Reading a helical, charge-striped surface: a nanobody against an archaeal HxlR-type domain

How does a small binder hold a surface that is greasy in one place and charged in the next? The target is an HTH hxlR-type domain-containing protein from a Euryarchaeota archaeon. Its site is mostly helical: Met33, Ile34, Phe101 and Val106 offer hydrophobic surface, Glu98, Asp102, Glu109 and Glu113 carry negative charge, and Arg37, Arg107 and Arg110 carry positive charge. A binder must cover the first group while finding partners for the others.

Target sequence: MDNLSTEVCDPRYGEVDNILEQLTKSKALHILMILDRSNRPVRFSELKDILDAPSTTVSRRLKELEDCDLIQREKDDEGRLTLYGPTEDTESLSPIMELLFDWVSVRFERNGE

The binder is a nanobody, numbered sequentially along the chain shown rather than by an antibody scheme.

Starting nanobody: QVQLVESGGGLVQAGGSLRLSCAASGSTSDLVAMGWYRQAPGKQRELVAVISRGGITRYADSVEGRSTISSDNAKNTVYLQLSSLKPEDTAVYYCNAKTIDILRGFESERYWGQGTQVTVSS

Predicted structure:
């Protein structure tokens, strides 16, 4: 097996392991949550601003998520700007992301702070 | 901005029961959890119970088995039923709400009510 190809969603690695590796990368779930919540396609600059993350990190994550069929790109009406939106796979993931978010929301409720 | 209105506090005999309620209003679309904390004089504020928008709950050990938190998401209202009340449950009970704004960098905020006194007499 040649991992130098950098194919993140290669079926040779198994379906569960591939998705876990992708979702645990820096900003991967953040991007999916933003796109799922936005109700419209989102520009790269908007994603970068919301994430407050380096352009190279955001660009790399977006390509990897697209390669896994979790996001899709499209052009604006004039064909000039690249926009990003969720795919049906990310929409089906939404209840799972919401449950994770719910669990985190109450996880650290303790006395004082 | 989220505003919280508590009700249901008061004086109750040991062994009795009380139901607190808290209604959230204002910018509630980013509300992710609501709950109750309490503070007795000279003590630190402590968790009593919390419920997420999706219904996941957490209770402090001191009230587990004697309390139930529930919500009506349509009314943005949370309820705390306390039973088998003890004098050590005497405290000011504060409603708490947590928001997280995914589209503003996952920014979190906490909001507090003004508190309602619960006094348990022997």
């Amino acid at each position: 097996m040649d991992n130098l190809s950098t194919e993140v969603c290669d079926p040779r690695y198994g379906e569960v392991d591939n998705i876990l590796e992708q979702l645990t990368k820096s900003k991967a779930l953040h991007i999916l949550m933003i796109l799922d919540r936005s109700n419209r396609p989102v520009r790269f600059s908007e994603l970068k601003d919301i994430l407050d993350a380096p352009s190279t990190t955001v660009s790399r994550r977006l390509k990897e998520l697209e390669d896994c069929d979790l996001i899709q790109r499209e052009k604006d009406d004039e064909g000039r700007l690249t926009l990003y939106g969720p795919t049906e796979d990310t929409e089906s993931l939404s209840p799972i992301m919401e449950l994770l978010f719910d669990w985190v929301s109450v996880r650290f409720e303790r006395n004082g702070e | 901005q989220v505003q919280l209105v508590e009700s249901g506090g008061g004086l109750v005999q040991a062994g009795g029961s009380l139901r607190l309620s808290c209604a959230a209003s204002g910018s509630t679309s980013d509300l992710v959890a609501m709950g109750w904390y309490r503070q007795a004089p000279g003590k630190q504020r402590e968790l009593v119970a919390v419920i997420s928008r999706g219904g996941i709950t957490r209770y402090a050990d001191s009230v587990e088995g004697r309390s139930t938190i529930s919500s009506d998401n349509a009314k943005n209202t949370v309820y705390l039923q306390l039973s088998s009340l003890k004098p050590e449950d005497t405290a000011v009970y504060y409603c708490n709400a947590k928001t997280i704004d995914i589209l503003r960098g996952f920014e979190s905020e906490r909001y507090w009510g003004q508190g309602t006194q619960v006094t348990v007499s022997s």

In the starting model, CDR3 residues Ile100, Ile102, Leu103 and Phe106 cover the target's hydrophobic patch, CDR2 runs along Asp102 and Val106, and Arg110 pairs with the target's Glu109. All mutations below are in the nanobody, and each trial is compared with the best design so far. Every structure and every binding outcome here is computed; none has been measured.

Trial 1 combines R53T, R58G and F106W. In which direction does the set push binding?

Result: Downward, by prediction, so the starting design stays. Arg58's side chain hydrogen-bonds to the backbone of the target's Arg107, and Gly58 has no side chain to do so. Trp106 still covers the target's His30 and Met33 but trades Ile34 for Phe101. Residue 53 only grazes Asp102 either way. Losing the position 58 hydrogen bond may contribute, though the trial can't isolate it.

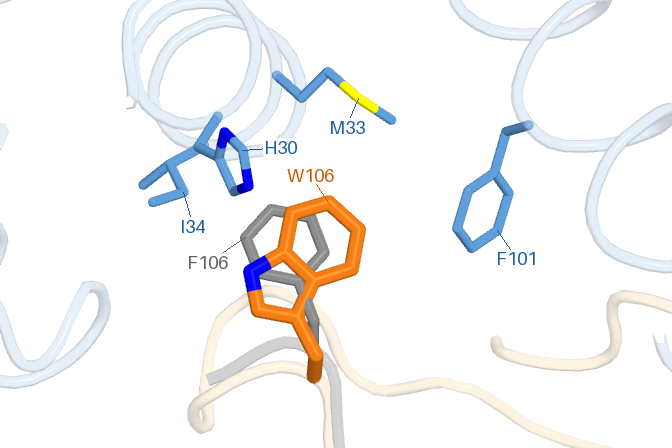
F106W beside the target's His30, Met33, Ile34 and Phe101, with the old side chain gray, the new one orange and target residues blue. Each close-up shows one of several predicted models, with close polar atoms joined by dashes; the text goes by what most predictions agree on, which may be fewer bonds.

Trial 2 makes A33V and G54R. Would this variant be preferred over the best design so far?

Result: Yes, it is predicted to bind better, and both mutations carry forward. Gly54 offers only a backbone hydrogen bond to the target's Asp102. Arg54 keeps that bond, adds salt bridges with Glu98 and Asp102, and lies against Leu99. Val33 now packs on Ser105 and Glu109, where Ala33 made only slight contact. A positive side chain between two acids is a likely contributor.

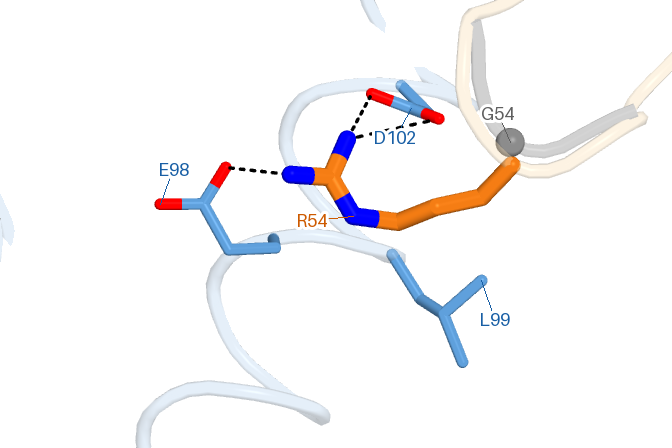
G54R beside the target's Glu98, Leu99 and Asp102.

Trial 3 brings V32A, R54P and F106I together. Does the combination affect how the nanobody engages the target?

Result: It seems to: predicted binding weakens greatly, and the trial 2 design stays. The model finds no reliable placement for this variant, so its new contacts can't be read. What is at stake is clear: Val32 on the target's Phe101, Arg54 with Glu98 and Asp102, and Phe106 on His30, Met33 and Phe101. Proline has no charge with which to keep Arg54's salt bridges, one plausible part of the loss.

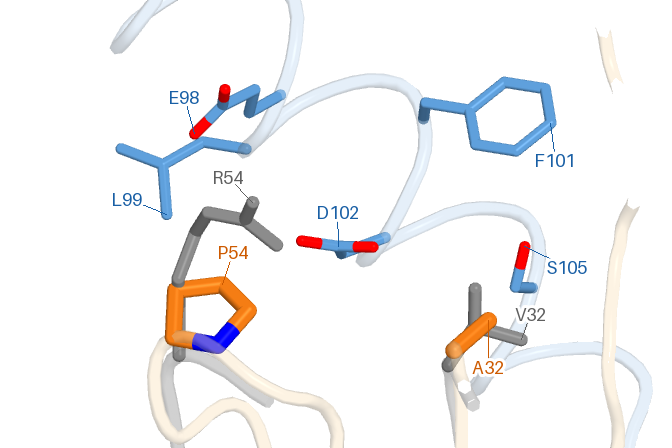
V32A and R54P near the target's Glu98, Leu99, Phe101, Asp102 and Ser105.

Trial 4 tries V33Y, G105Y and F106T. Which way does predicted binding move?

Result: Sharply downward; the best design so far is unchanged. Some contacts actually improve: Tyr33 hydrogen-bonds to the target's Glu109, and Tyr105 reaches His30, Met33, Phe101 and Arg37. But Thr106 has no steady contact where Phe106 packs on His30, Met33 and Phe101, and Ile102 lets go of Met33 and Ile34. The inference is that added polar contacts don't repay lost hydrophobic cover.

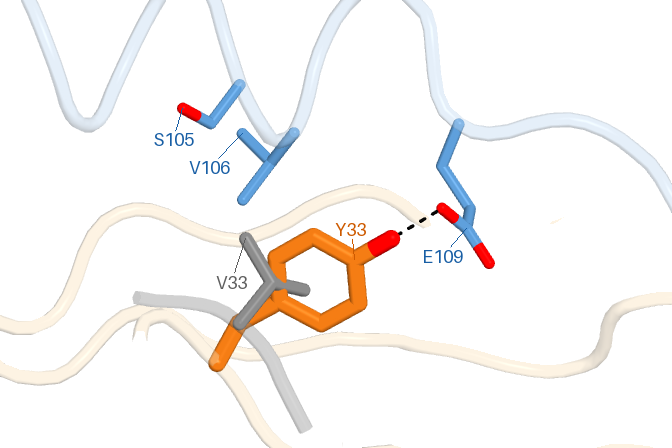
V33Y beside the target's Ser105, Val106 and Glu109.

Trial 5 pairs V50K with I100S. Is the new variant favored over the best design so far?

Result: No, the reference is predicted to bind far better and remains in place. Val50 packs on the target's Glu109 and Ile100 on its Phe101, but the variant has no dependable modelled pose to compare. Serine is small and polar, so it probably suits Phe101 poorly. Lys50 could in principle pair with Glu109, so charge alone doesn't explain the drop.

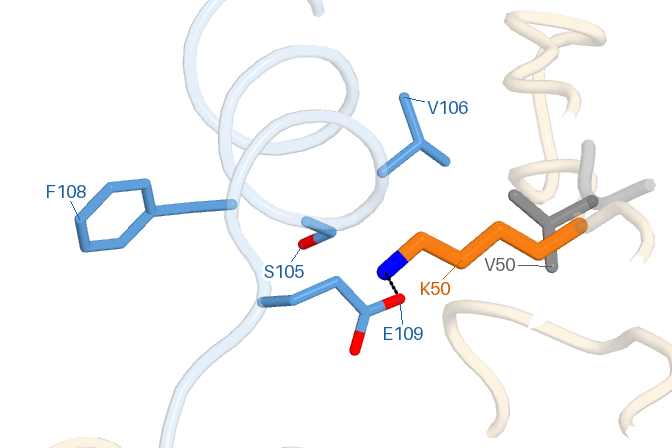
V50K near the target's Ser105, Val106, Phe108 and Glu109.

Trial 6 makes R58K and I102V. Do these two conservative mutations change binding?

Result: They seem to: predicted binding improves, and both are kept. Lys58 still packs on the target's Val106 and hydrogen-bonds to the backbone of Arg107 and Glu109, without Arg58's close approach to the like-charged Arg110. Val102 holds Met33, Ile34 and Phe101 and adds Arg37. Relief of that charge clash may help, but the two changes can't be separated.

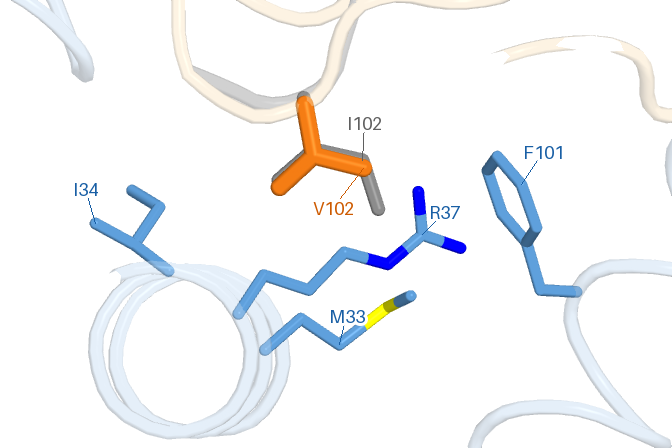
I102V beside the target's Met33, Ile34, Arg37 and Phe101.

Trial 7 introduces V102W and G105R. In which direction does this push binding?

Result: Steeply downward, by prediction, so the trial 6 design stays. Arg105 gains a salt bridge with the target's Asp52. Meanwhile Trp102 keeps Met33, Arg37 and Phe101 but loses Ile34, and neighboring Leu103 loses Ile34 too. Tryptophan is much larger than valine, so crowding is a reasonable suspicion, and the new salt bridge evidently doesn't compensate.

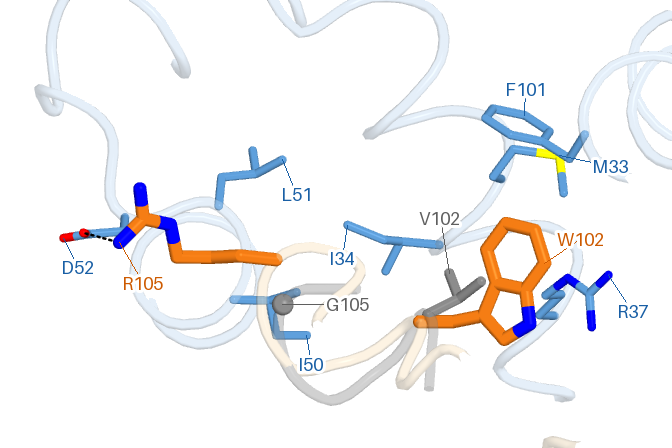
V102W and G105R near the target's Met33, Ile34, Arg37, Ile50, Leu51, Asp52 and Phe101.

Trial 8 tests I100V with R110H. Would it be chosen over the best design so far?

Result: No, the existing design is predicted to bind better and is retained. Val100 still packs on the target's Phe101. Arg110 forms salt bridges with Glu109 and Glu113, whereas His110 only packs on Gly112 and Glu113. Histidine is often neutral, so weaker charge pairing is a likely factor.

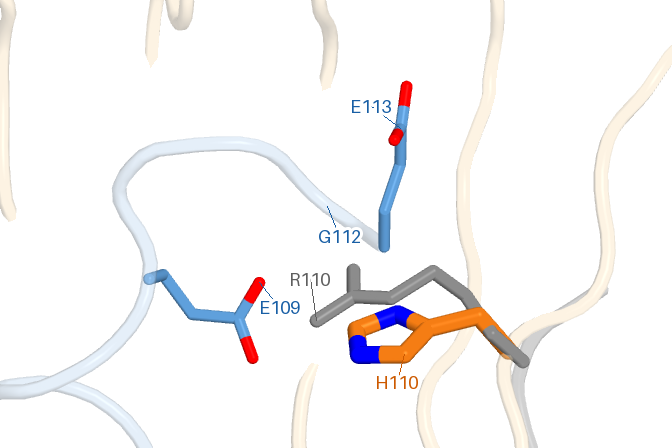
R110H beside the target's Glu109, Gly112 and Glu113.

Trial 9 combines D30N, V32A and R53P. Does this set influence binding?

Result: It appears to: predicted binding improves, and all three mutations carry forward. The contacts don't show why. Ala32 gives up Val32's packing on the target's Phe101, while residues 30 and 53 make only slight contact with Arg37 and Asp102, before and after. Leu103 gains packing on Arg37, but Arg54 and Lys98 each lose a hydrogen bond to the target's backbone.

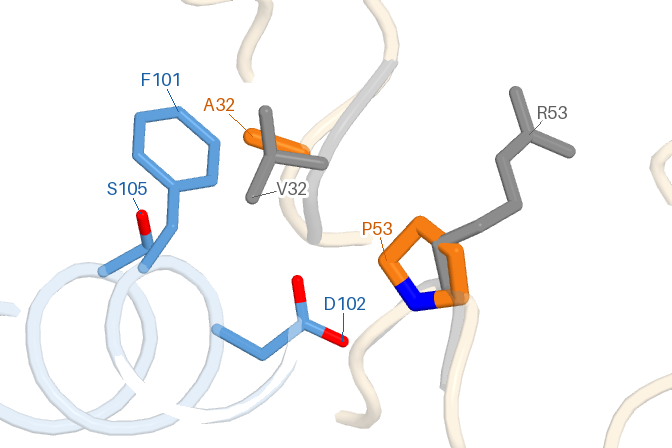
V32A and R53P near the target's Phe101, Asp102 and Ser105.

Trial 10 applies P53R and R54V. Which way does binding go?

Result: Down, according to the prediction, and the trial 9 design stays. Arg53 gains a backbone hydrogen bond to the target's Asp102. Val54 keeps its own backbone bond there and still packs on Leu99, but the salt bridges with Glu98 and Asp102 vanish. An uncharged side chain can't replace them, which probably matters.

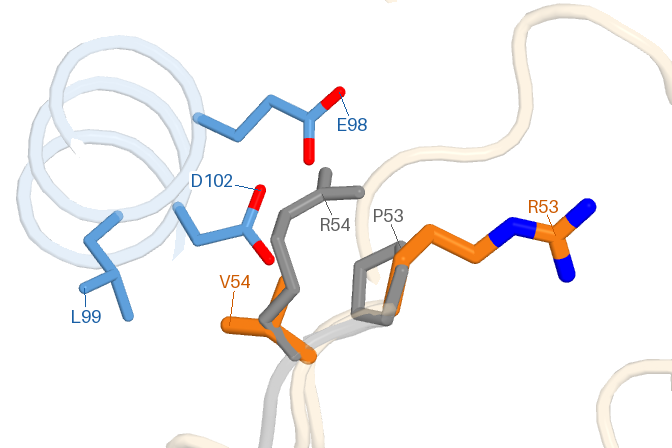
R54V and P53R beside the target's Glu98, Leu99 and Asp102.

Trial 11 makes V33L and R54S. Is this pair preferred to the best design so far?

Result: No, the reference is again predicted to bind better and is kept. Ser54 hydrogen-bonds to the target's Asp102 through both backbone and side chain, yet it loses Glu98, Leu99 and both salt bridges. Leu33 keeps Val106 and Glu109 but drops Ser105. Serine is short and uncharged, a likely handicap between two acids.

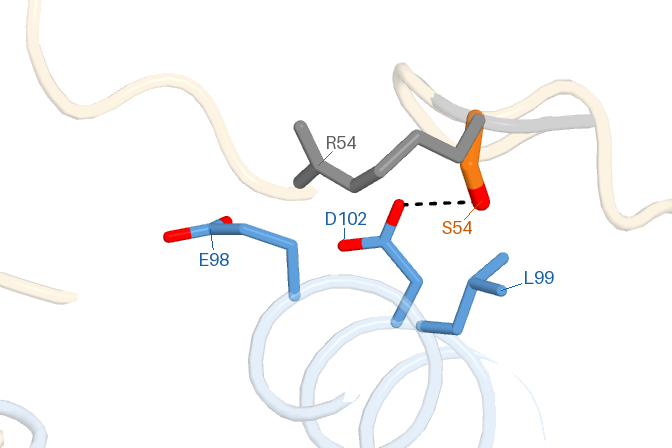
R54S beside the target's Glu98, Leu99 and Asp102.

Trial 12 tries S52Y and I56P. Do they alter how the nanobody binds?

Result: They seem to, with a large predicted loss, so nothing carries forward. No trustworthy pose emerges. In the best design so far, Ser52 packs on and hydrogen-bonds to the target's Asp102, and Ile56 covers Leu99, Asp102 and Val106. Tyrosine is far bulkier than serine, so it may not fit, but the effect of I56P can't be separated.

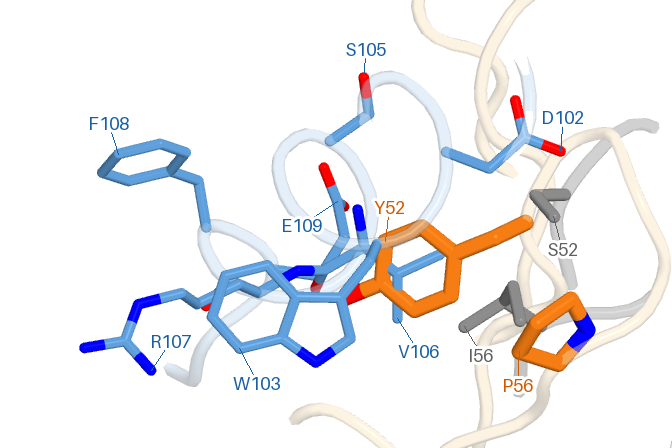
I56P and S52Y, laid onto the earlier design's pose, near the target's Asp102, Trp103, Ser105, Val106, Arg107, Phe108 and Glu109.

Trial 13 pairs R54K with K58F. Up or down?

Result: Down, in the computed ranking, and the best design so far holds. Lys54 keeps the salt bridge with the target's Glu98 but loses the one with Asp102 and the packing on Leu99. Phe58 packs on Arg110 and forfeits the hydrogen bonds to the backbone of Arg107 and Glu109. Phenylalanine's side chain can't hydrogen-bond in lysine's place, a probable cost.

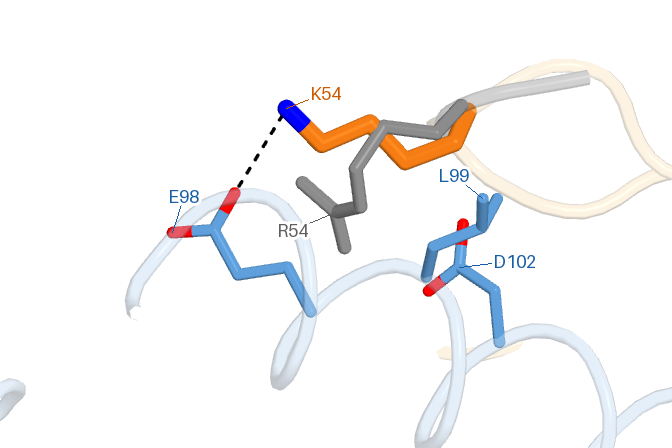
R54K beside the target's Glu98, Leu99 and Asp102.

Trial 14 sets S52D, G55N and R110Q together. Would this variant win out over the best design so far?

Result: No, it is predicted to bind far worse, and the design is unchanged. The variant has no pose the model trusts. Asp52 would put a negative charge where Ser52 meets the target's Asp102, and neutral Gln110 can't form Arg110's salt bridges with Glu109 and Glu113. Either could hurt; the trial can't say which does.

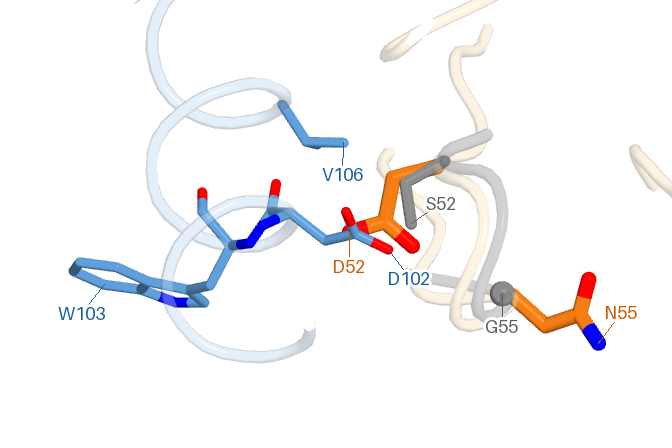
S52D and G55N, laid onto the earlier design's pose, near the target's Asp102, Trp103 and Val106.

Trial 15 makes R54H and K98M. Is binding affected?

Result: It seems so: predicted binding weakens, and the reference stays. His54 still packs on the target's Glu98, Leu99 and Asp102, and even adds a side-chain hydrogen bond to Asp102, but has no salt bridge. Met98 packs on Ser105 and loses Lys98's salt bridge with Glu109. Less positive charge facing these acids is the likely common thread.

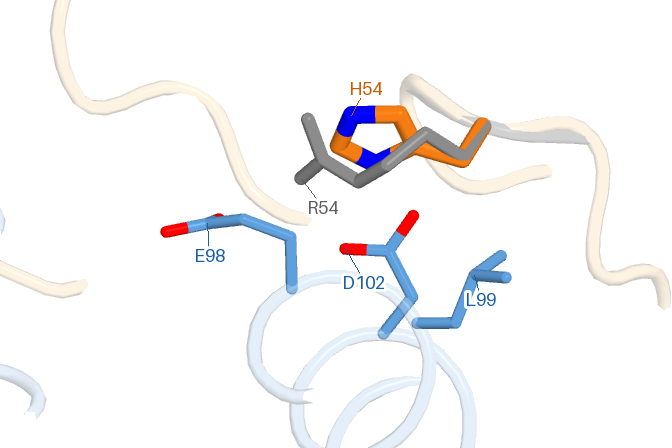
R54H beside the target's Glu98, Leu99 and Asp102.

Trial 16 applies L103Q and R110S. In which direction does binding shift?

Result: Downward, as predicted by the model, so neither mutation is kept. Gln103 gains a hydrogen bond to the backbone of the target's Ile34 but loses packing on Arg37 and Ser38. Ser110 has no steady contact at all, leaving Glu109 and Glu113 without Arg110's charge. That missing charge is a plausible reason, alongside the reduced packing.

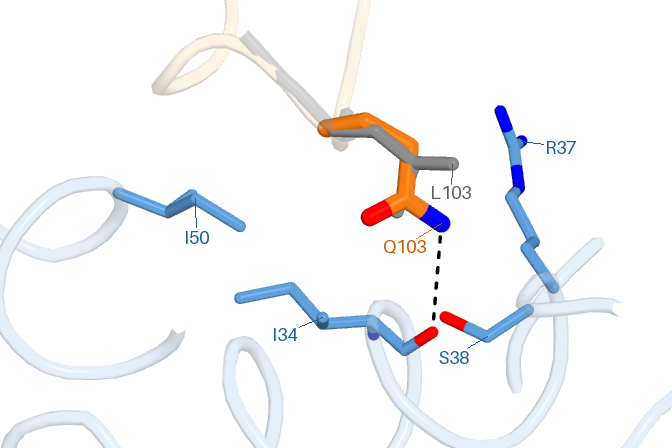
L103Q beside the target's Ile34, Arg37, Ser38 and Ile50.

Trial 17 tests S52N with I100L. Is it favored over the best design so far?

Result: No, the reference is predicted to bind far better. Asn52 keeps the hydrogen bond to the target's Asp102 and adds packing on Val106. Leu100, however, loses steady contact with Phe101, and Arg54 loses its backbone hydrogen bond to Asp102. Leucine is as greasy as isoleucine, so shape may matter more than hydrophobicity here.

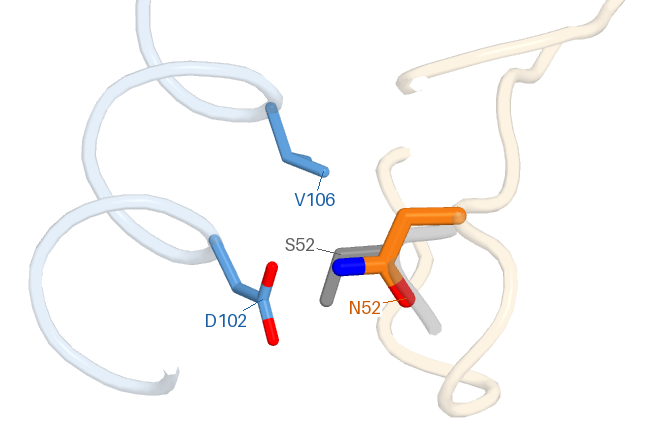
S52N beside the target's Asp102 and Val106.

The overall best is therefore the trial 9 design, which carries D30N, V32A, A33V, R53P, G54R, R58K and I102V and is predicted to bind far better than the start.

Final nanobody: QVQLVESGGGLVQAGGSLRLSCAASGSTSNLAVMGWYRQAPGKQRELVAVISPRGITKYADSVEGRSTISSDNAKNTVYLQLSSLKPEDTAVYYCNAKTIDVLRGFESERYWGQGTQVTVSS

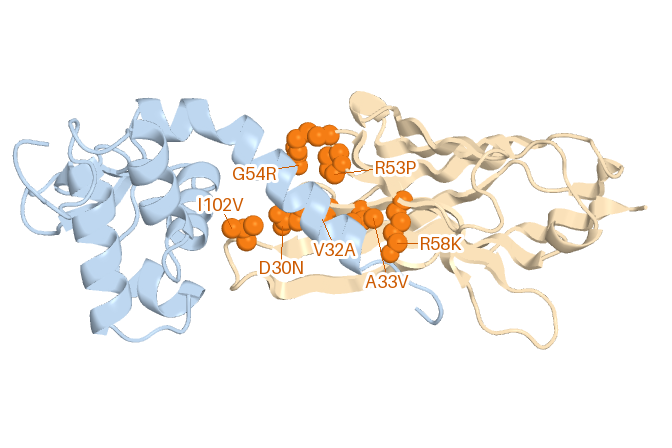
The whole final complex, with the target pale blue, the binder pale orange and the side chains that differ from the start shown as orange spheres.

What does this target want from a binder? No mutation was tested alone, so these lessons are what the predictions favor, not proof. The steadiest is at nanobody position 54: arginine, facing the target's Glu98 and Asp102, is favored over proline, valine, serine, lysine and histidine, each tried with other changes. Position 110 also favors arginine, near Glu109 and Glu113, and Lys98 adds another positive partner for Glu109. Position 58 favors lysine, which can reach the target's backbone.

The hydrophobic patch favors side chains of fitted size: Ile100 on Phe101, Val102 and Leu103 around Ile34 and Arg37, and Phe106 on His30 and Phe101. Val33, Val50 and Ile56 continue this cover toward Val106 and Glu109. Next to Asp102, position 52 favors small serine; tyrosine, aspartate and asparagine all appear in much weaker variants. Position 32 tolerates alanine in the best design, despite less contact.

Avoid removing positive charge opposite the acids, putting small polar groups on the greasy patch, or forcing bulk into positions 52 and 102. And don't simply count new contacts: several variants gain a hydrogen bond or salt bridge and are still predicted to bind less well.